# Refining a minibinder against a Streptomyces monooxygenase family protein

The target is an antibiotic biosynthesis monooxygenase family protein from an unclassified Streptomyces.

Target sequence: MIELADVDETSPYPKQLLEETGPVVLVNTIVAPDGKVAEVLAAWTQDSVYFKRQPGFISAQMHKGVGSSRALMNIAVWESAGHLHAALTSPEFAGAAERYPDGTVAHPHLYERLAVQGVCVG

Starting binder sequence: MRIPMTEEEFDAFLEIYQYIQRNRGRNTPAIRREIARLVRRLRRLRRASGAGFRVVLYKSKNGYKIQLFLL

Here is the predicted structure of the unmutated complex.
């Protein structure tokens, strides 16, 4: 089963999901147990089929860690934290956590795009 | 907030979530008892409010996950 660890304990992920926001970027680093990266990816793939159909889903891009890393990292864009929260709390998403091998740890966190003058557009 | 939970109910859920995170990778009798106590408190609050949510506790040999579902 997948477990969660917060990136910033002062802004825990469940609390971020309740904020009123515009578009958010979810960055979710998922560390698999030894030898289980393919199994974690298969579980994530099932989740993505569901998420792609949900109101407010915009995009997702999975990344594999370089070399023999056990990390996968998803960058997803949603219309708001509220849309993502609704998707995560739907009864249709029940049982998803159990598809992941024991010892899988995810580090999800929500971000808003930030414009920095002369550097990035936001 | 637009979820069908009181502030007290959400705070109780968050307490369980953070306790599980602090004890990730451990599954002792003391941890099991405390999680059970916290979950019972949340479920009592839910029953009293006529709840628009449910909570599922997932257990494995090496840890727990709690998940919130809106009804």
């Amino acid at each position: 089963m997948i477990e969660l660890a917060d990136v910033d304990e002062t802004s825990p992920y469940p609390k971020q999901l309740l904020e009123e926001t515009g578009p958010v970027v979810l960055v979710n680093t998922i560390v698999a147990p030894d030898g289980k990266v393919a199994e974690v990816l298969a579980a994530w793939t099932q989740d993505s089929v569901y998420f792609k159909r949900q109101p407010g889903f915009i995009s997702a891009q999975m990344h594999k860690g370089v070399g023999s890393s056990r990390a996968l990292m998803n960058i997803a864009v949603w219309e708001s934290a509220g849309h993502l929260h609704a998707a995560l709390t739907s009864p249709e998403f029940a049982g998803a956590a159990e598809r992941y091998p024991d010892g899988t740890v995810a580090h999800p966190h929500l971000y808003e795009r930030l414009a920095v003058q002369g550097v990035c557009v936001g | 907030m637009r979820i069908p939970m009181t502030e007290e109910e959400f705070d109780a859920f968050l307490e369980i979530y953070q306790y599980i995170q602090r004890n990730r990778g451990r599954n002792t009798p003391a941890i099991r008892r405390e999680i059970a106590r916290l979950v019972r408190r949340l479920r009592r609050l839910r029953r009293a409010s006529g709840a628009g949510f449910r909570v599922v506790l997932y257990k494995s040999k090496n840890g727990y996950k709690i998940q919130l579902f809106l009804l």

All structures here are generated by a model, and every effect on binding is predicted from them rather than measured.

## Round 1: R24K

What happens when lysine replaces the binder's loop residue Arg24?

The replacement is computed to be highly unfavorable. Arg24 rests against the target's Glu3 and Val105, whereas the lysine variant cannot be placed reliably. Since both residues are positive, arginine's reach and flat guanidinium group may matter beyond charge. The starting design remains the current lead.

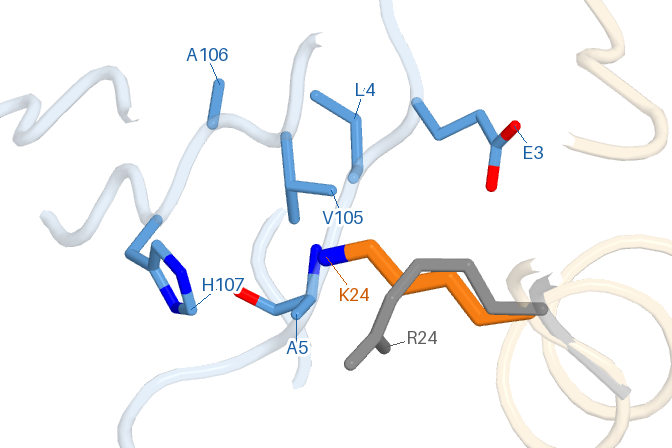
R24K overlaid on the earlier design's pose, with the old side chain gray, the new one orange, and target Glu3, Leu4, Ala5, Val105, Ala106 and His107 blue. These views use one predicted model apiece and draw its polar contacts as dashes; a bond that most other predictions lack is treated as absent in the text.

## Round 2: Q21L

How does leucine fare in place of Gln21, in the binder's first helix?

It is expected to reduce affinity sharply and is dropped. Gln21 contacts target Ala5 and Asp6, hydrogen bonding to both the side chain and backbone of Asp6. Leucine's side chain cannot form these bonds, which probably explains why no dependable binding mode emerges.

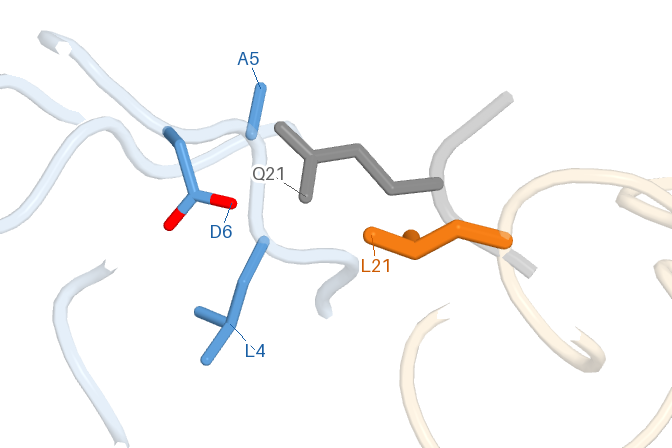
Q21L beside target Leu4, Ala5 and Asp6.

## Round 3: Q21K

What does lysine do at the same position?

By the model, this variant is far less likely to bind, so Gln21 stays. A positive charge might seem suited to target Asp6, yet the complex becomes uncertain. Glutamine's amide both donates and accepts hydrogen bonds, an arrangement lysine presumably cannot reproduce.

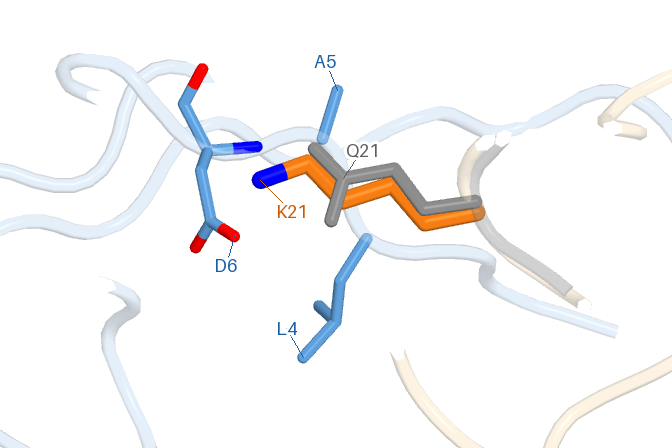
Q21K overlaid on the earlier pose, with target Leu4, Ala5 and Asp6.

## Round 4: Q18T

What follows when Gln18, also in the binder's first helix, becomes threonine?

The variant is far inferior by the score and is set aside. Gln18 only grazes target Glu9 and Pro12, so contacts hardly explain why the model can no longer position the binder with confidence. Beta-branched threonine may unsettle the helix.

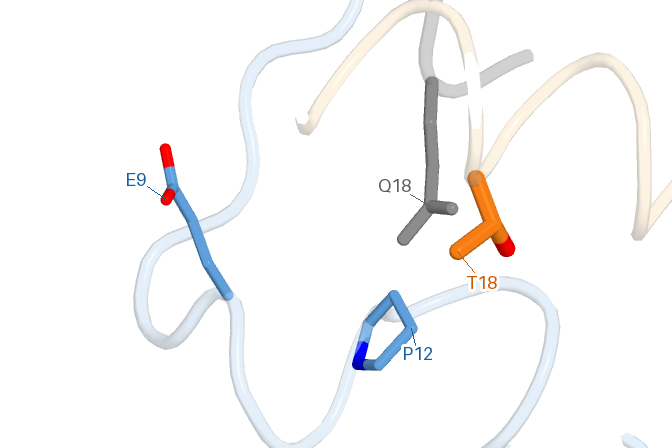
Q18T near target Glu9 and Pro12.

## Round 5: K59Q

How does the binder respond to glutamine in place of Lys59, on its first strand?

This replacement is expected to enhance affinity greatly, and the variant becomes the current lead. Lys59 has no persistent target contact, while Gln59 brushes target Met1, and binder Leu68 gains contact with target Thr89. These modest additions may not explain so large a gain; removing a charge from a very positive binder could contribute.

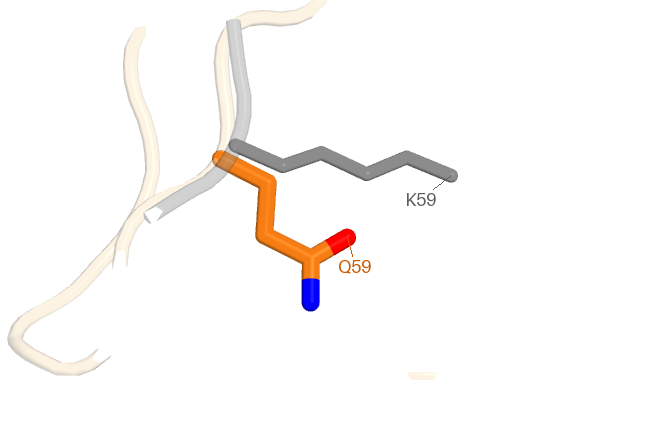
K59Q, with no target residue close enough to be drawn.

## Round 6: G63S

What is the effect of serine at Gly63, on the binder's second strand?

It is computed to be unfavorable, and the current lead is unchanged. Glycine lightly touches target Met1 and Glu3, while serine settles against Glu3. Binder Gln67 and Leu70 gain contacts with target Thr89 and His85, respectively, but binder Phe10, Tyr17 and Tyr58 lose theirs with target Pro14, Leu4 and Met1. The lost aromatic packing may outweigh the gains.

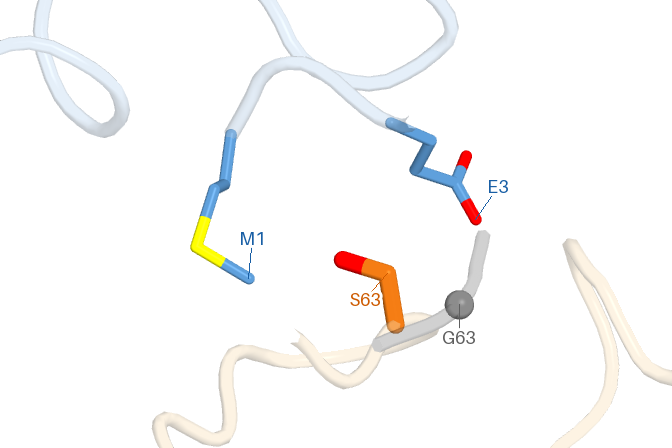
G63S with target Met1 and Glu3.

## Round 7: Q21Y

How does tyrosine compare with the binder's Gln21?

By the score it is far inferior, so it is discarded. Glutamine's hydrogen bonds to target Asp6 give way to a complex with no trustworthy arrangement. With leucine, lysine and tyrosine all faring alike, the site appears to need the amide's size and bonding geometry.

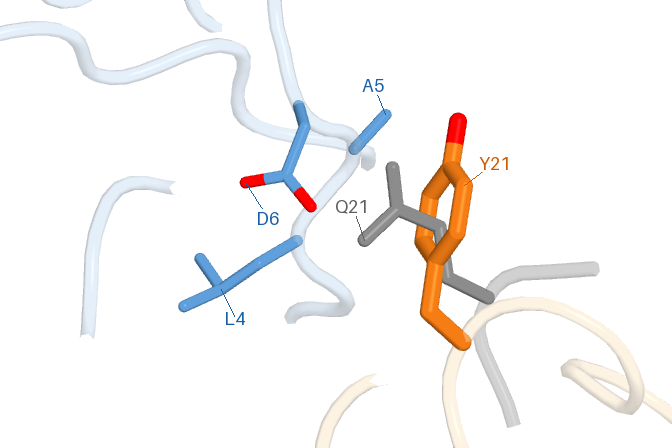
Q21Y beside target Leu4, Ala5 and Asp6.

## Round 8: F69M

What comes of exchanging Phe69, on the binder's second strand, for methionine?

A large reduction in affinity is expected, and Phe69 is retained. Its ring lies against target Thr89, Ser90 and Ala94, while methionine meets Pro91 and Ala94. New contacts from binder Ile3 to target His85 and binder Tyr58 to target Gly95 do not compensate. A broad, rigid ring seems to suit this patch better than a flexible chain.

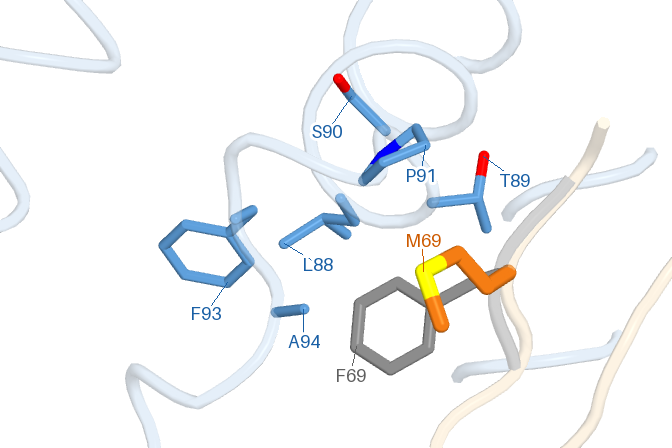
F69M among target Leu88, Thr89, Ser90, Pro91, Phe93 and Ala94.

## Round 9: Q67I

What if Gln67, on the same binder strand, becomes isoleucine?

The model makes binding much less likely, so Gln67 stays. Glutamine skims target Leu88, Phe93 and Ala97; isoleucine instead engages target Met1, and the binder shifts. Binder Arg2 gains a hydrogen bond to the target's Thr89 backbone, but binder Ile3, Arg24 and Ser60 part from target Leu18, Val105 and Met1, respectively. The new hydrophobic contact may draw the binder out of alignment.

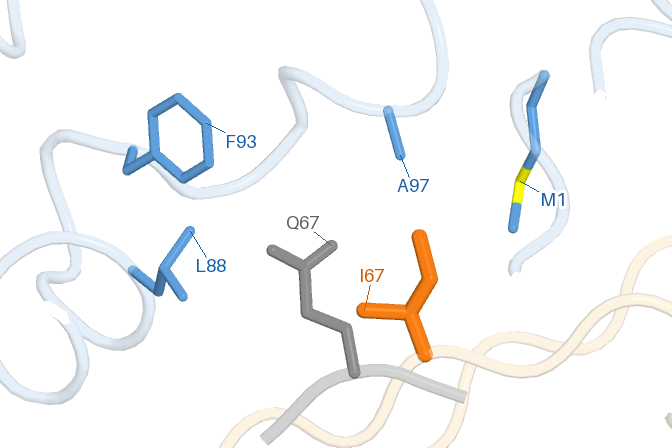
Q67I with target Met1, Leu88, Phe93 and Ala97.

## Round 10: G63S, K65L and L71D

How do G63S and K65L on the binder's second strand fare together with L71D at its tail?

The combination is computed to be favorable and joins K59Q in the current lead. Where Gly63 makes only glancing contact, Ser63 nestles against target Glu3 and hydrogen bonds to it. Leu65 keeps lysine's contacts with the target's hydrophobic Met1 and Leu4 but leaves Ala97. Neither Leu71 nor Asp71 holds a target contact, and binder Ser60 gains a hydrogen bond to target Asp102.

G63S alone is unfavorable, so its companions apparently matter, but no single replacement can take the credit.

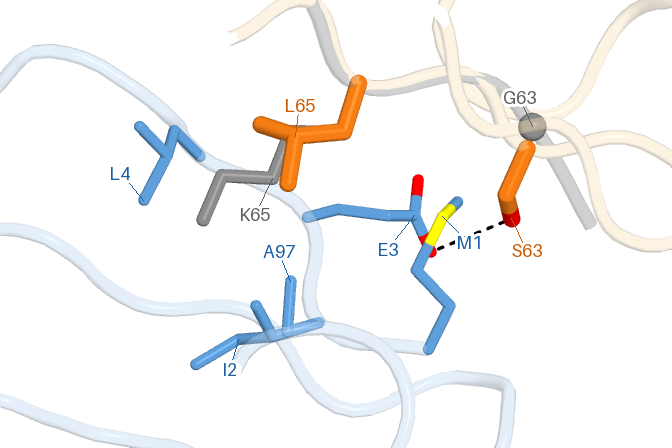
K65L and G63S with target Met1, Ile2, Glu3, Leu4 and Ala97.

## Round 11: F10W, F13L and L65I

What results from combining F10W and F13L in the binder's first helix with L65I on its second strand?

Together they are expected to reduce affinity severely, and none is kept. In the current lead, Phe10 covers target Pro14, Lys15 and Leu18, Phe13 meets target Pro14, and Leu65 meets target Met1 and Leu4. The variant has no convincing placement despite remaining hydrophobic. Shape therefore seems important, although the responsible replacement cannot be singled out.

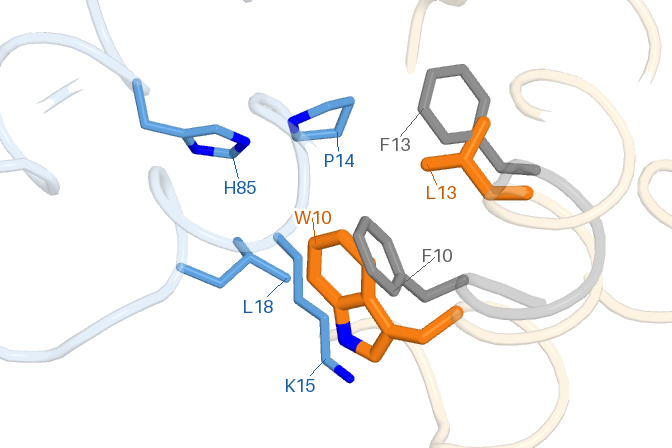
F10W and F13L overlaid on the earlier pose, with target Pro14, Lys15, Leu18 and His85.

## Round 12: F53Y

What does tyrosine do in place of Phe53, on the binder's first strand?

The variant is superior by the score and becomes the current lead. Neither ring consistently reaches the target. Binder Ile3 trades target Leu18 for Thr89, while binder Leu14 and Leu70 lose packing against target Pro14 and Thr89, respectively. These contacts do not explain the gain.

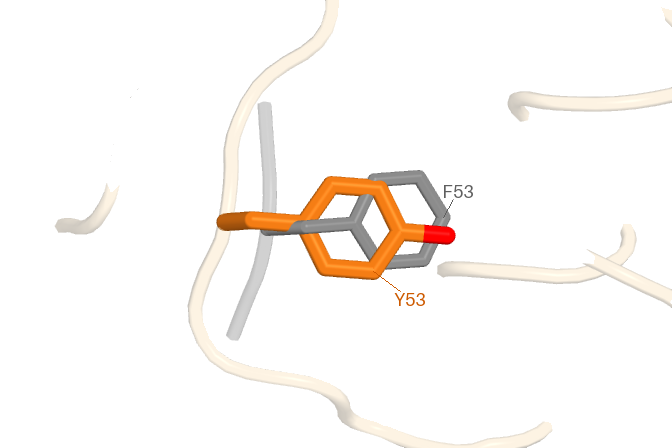
F53Y, with no target residue near enough to show.

## Round 13: S60G

What happens when Ser60, on the binder's first strand, becomes glycine?

The change is computed to be roughly neutral, and the current lead keeps serine. The hydrogen bond to target Asp102 gives way to faint contact with Met1 and Asp102. Binder Ser63 also loses its bond to target Glu3, and binder Tyr17 its contact with target Leu4, while binder Leu14 gains target Lys15. Neither hydrogen bond appears essential.

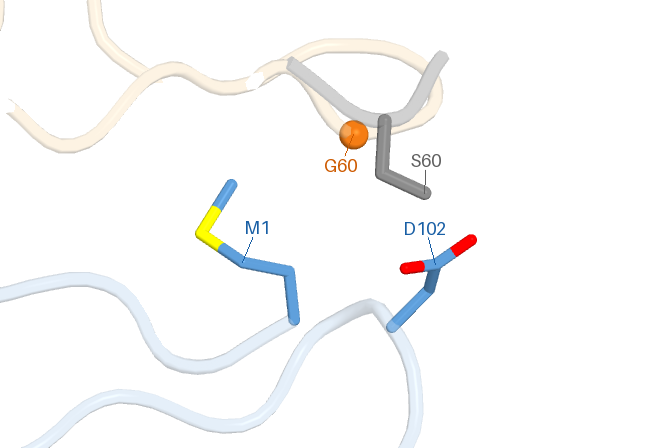
S60G near target Met1 and Asp102.

## Round 14: S63E

How does glutamate fare at the binder's second-strand Ser63?

Binding becomes far less likely by the model, so serine stays. Ser63 touches and hydrogen bonds to target Glu3, whereas the variant finds no well-defined position. Because that bond seems dispensable in round 13, added bulk or repulsion between the glutamates is the likelier cause.

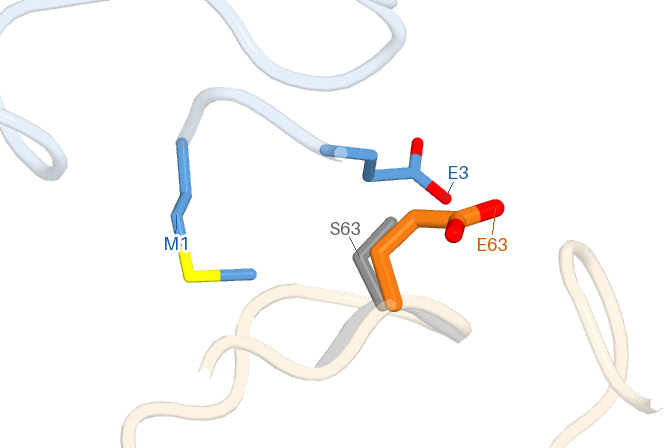
S63E overlaid on the earlier pose, with target Met1 and Glu3.

## Round 15: M1V

What follows from replacing the binder's own Met1, in its opening loop, with valine?

Expected affinity is about the same, and the replacement is not adopted. Methionine grazes target Ala86 and Thr89, valine only Ala86, and binder Arg24 loses contact with target Val105. This terminal side chain probably contributes little.

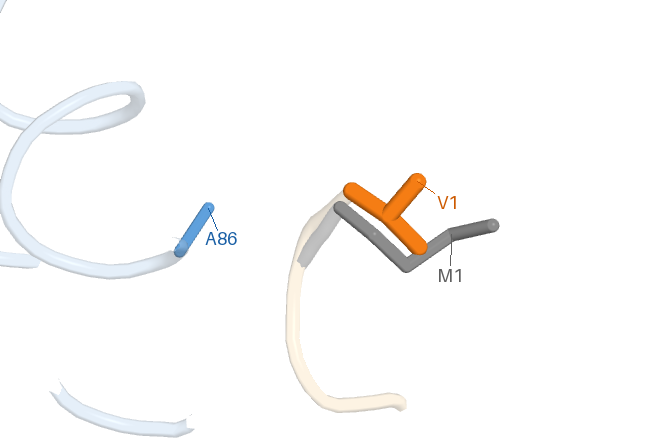
M1V beside target Ala86.

## Round 16: Q18H

How does histidine compare with Gln18 in the binder's first helix?

It is inferior by the score and is not kept. Histidine adds a light touch on target Asp6 to those on Glu9 and Pro12. Binder Leu14 moves from target Pro12 to Pro14, and binder Tyr17 and Gln21 lose packing against target Leu4 and Asp6, respectively. Like threonine, histidine may disturb how this helix sits.

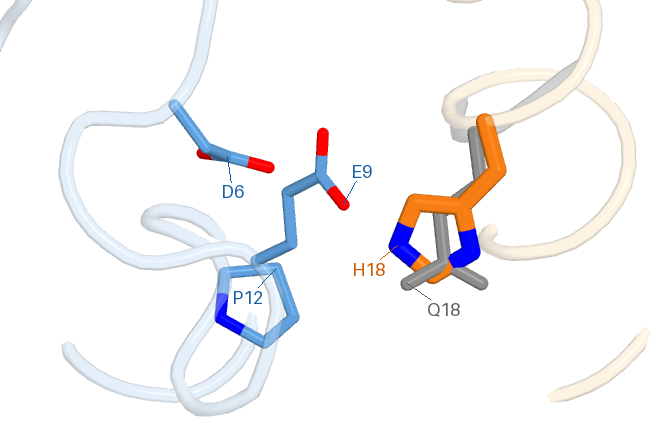
Q18H with target Asp6, Glu9 and Pro12.

## The resulting design

The best design overall comes from round 12 and carries F53Y, K59Q, G63S, K65L and L71D. By the model, it is far more likely to bind than the starting design, and its interface is confidently predicted.

Final sequence: MRIPMTEEEFDAFLEIYQYIQRNRGRNTPAIRREIARLVRRLRRLRRASGAGYRVVLYQSKNSYLIQLFLD

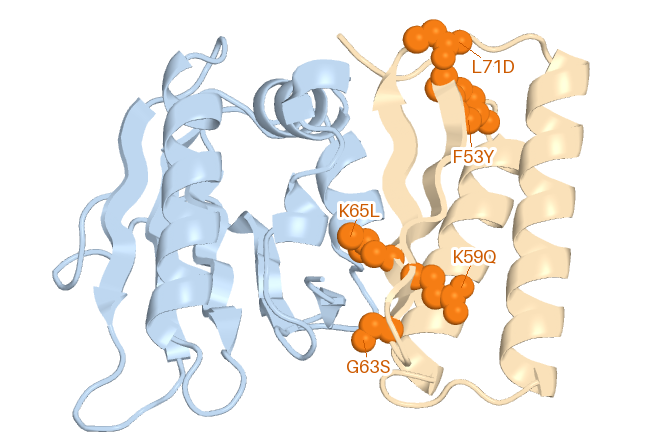
The whole final complex, with the target pale blue, the binder pale orange, and side chains that differ from the start as orange spheres.

## What this target wants from a binder

Along the binder's first helix, the predictions favor an amide at Gln21, hydrogen bonded to target Asp6 alongside binder Tyr17. Hydrophobic Phe10, Phe13 and Leu14 cover the target's Pro12, Pro14, Lys15 and Leu18. In the following binder loop, Arg24 is preferred to lysine against target Glu3 and Val105.

On the binder's strands, the favored design sets aromatic Phe69 against target Thr89 and Ala94, hydrophobic Leu65 against target Met1 and Leu4, and small, uncharged Ser63 beside target Glu3. Binder Tyr58 hydrogen bonds to the backbone of target Gly95, and the backbone of binder Leu70 to that of target Thr89. Several of these residues, including Tyr17 and Tyr58, are never varied, so their importance is inferred from contacts alone.

The predictions also favor glutamine at binder positions 18, 59 and 67 and tyrosine at 53, despite little or no direct contact. They argue against replacing Gln21, putting methionine at 69 or glutamate at 63, introducing threonine or histidine at 18 or isoleucine at 67, and combining F10W, F13L and L65I.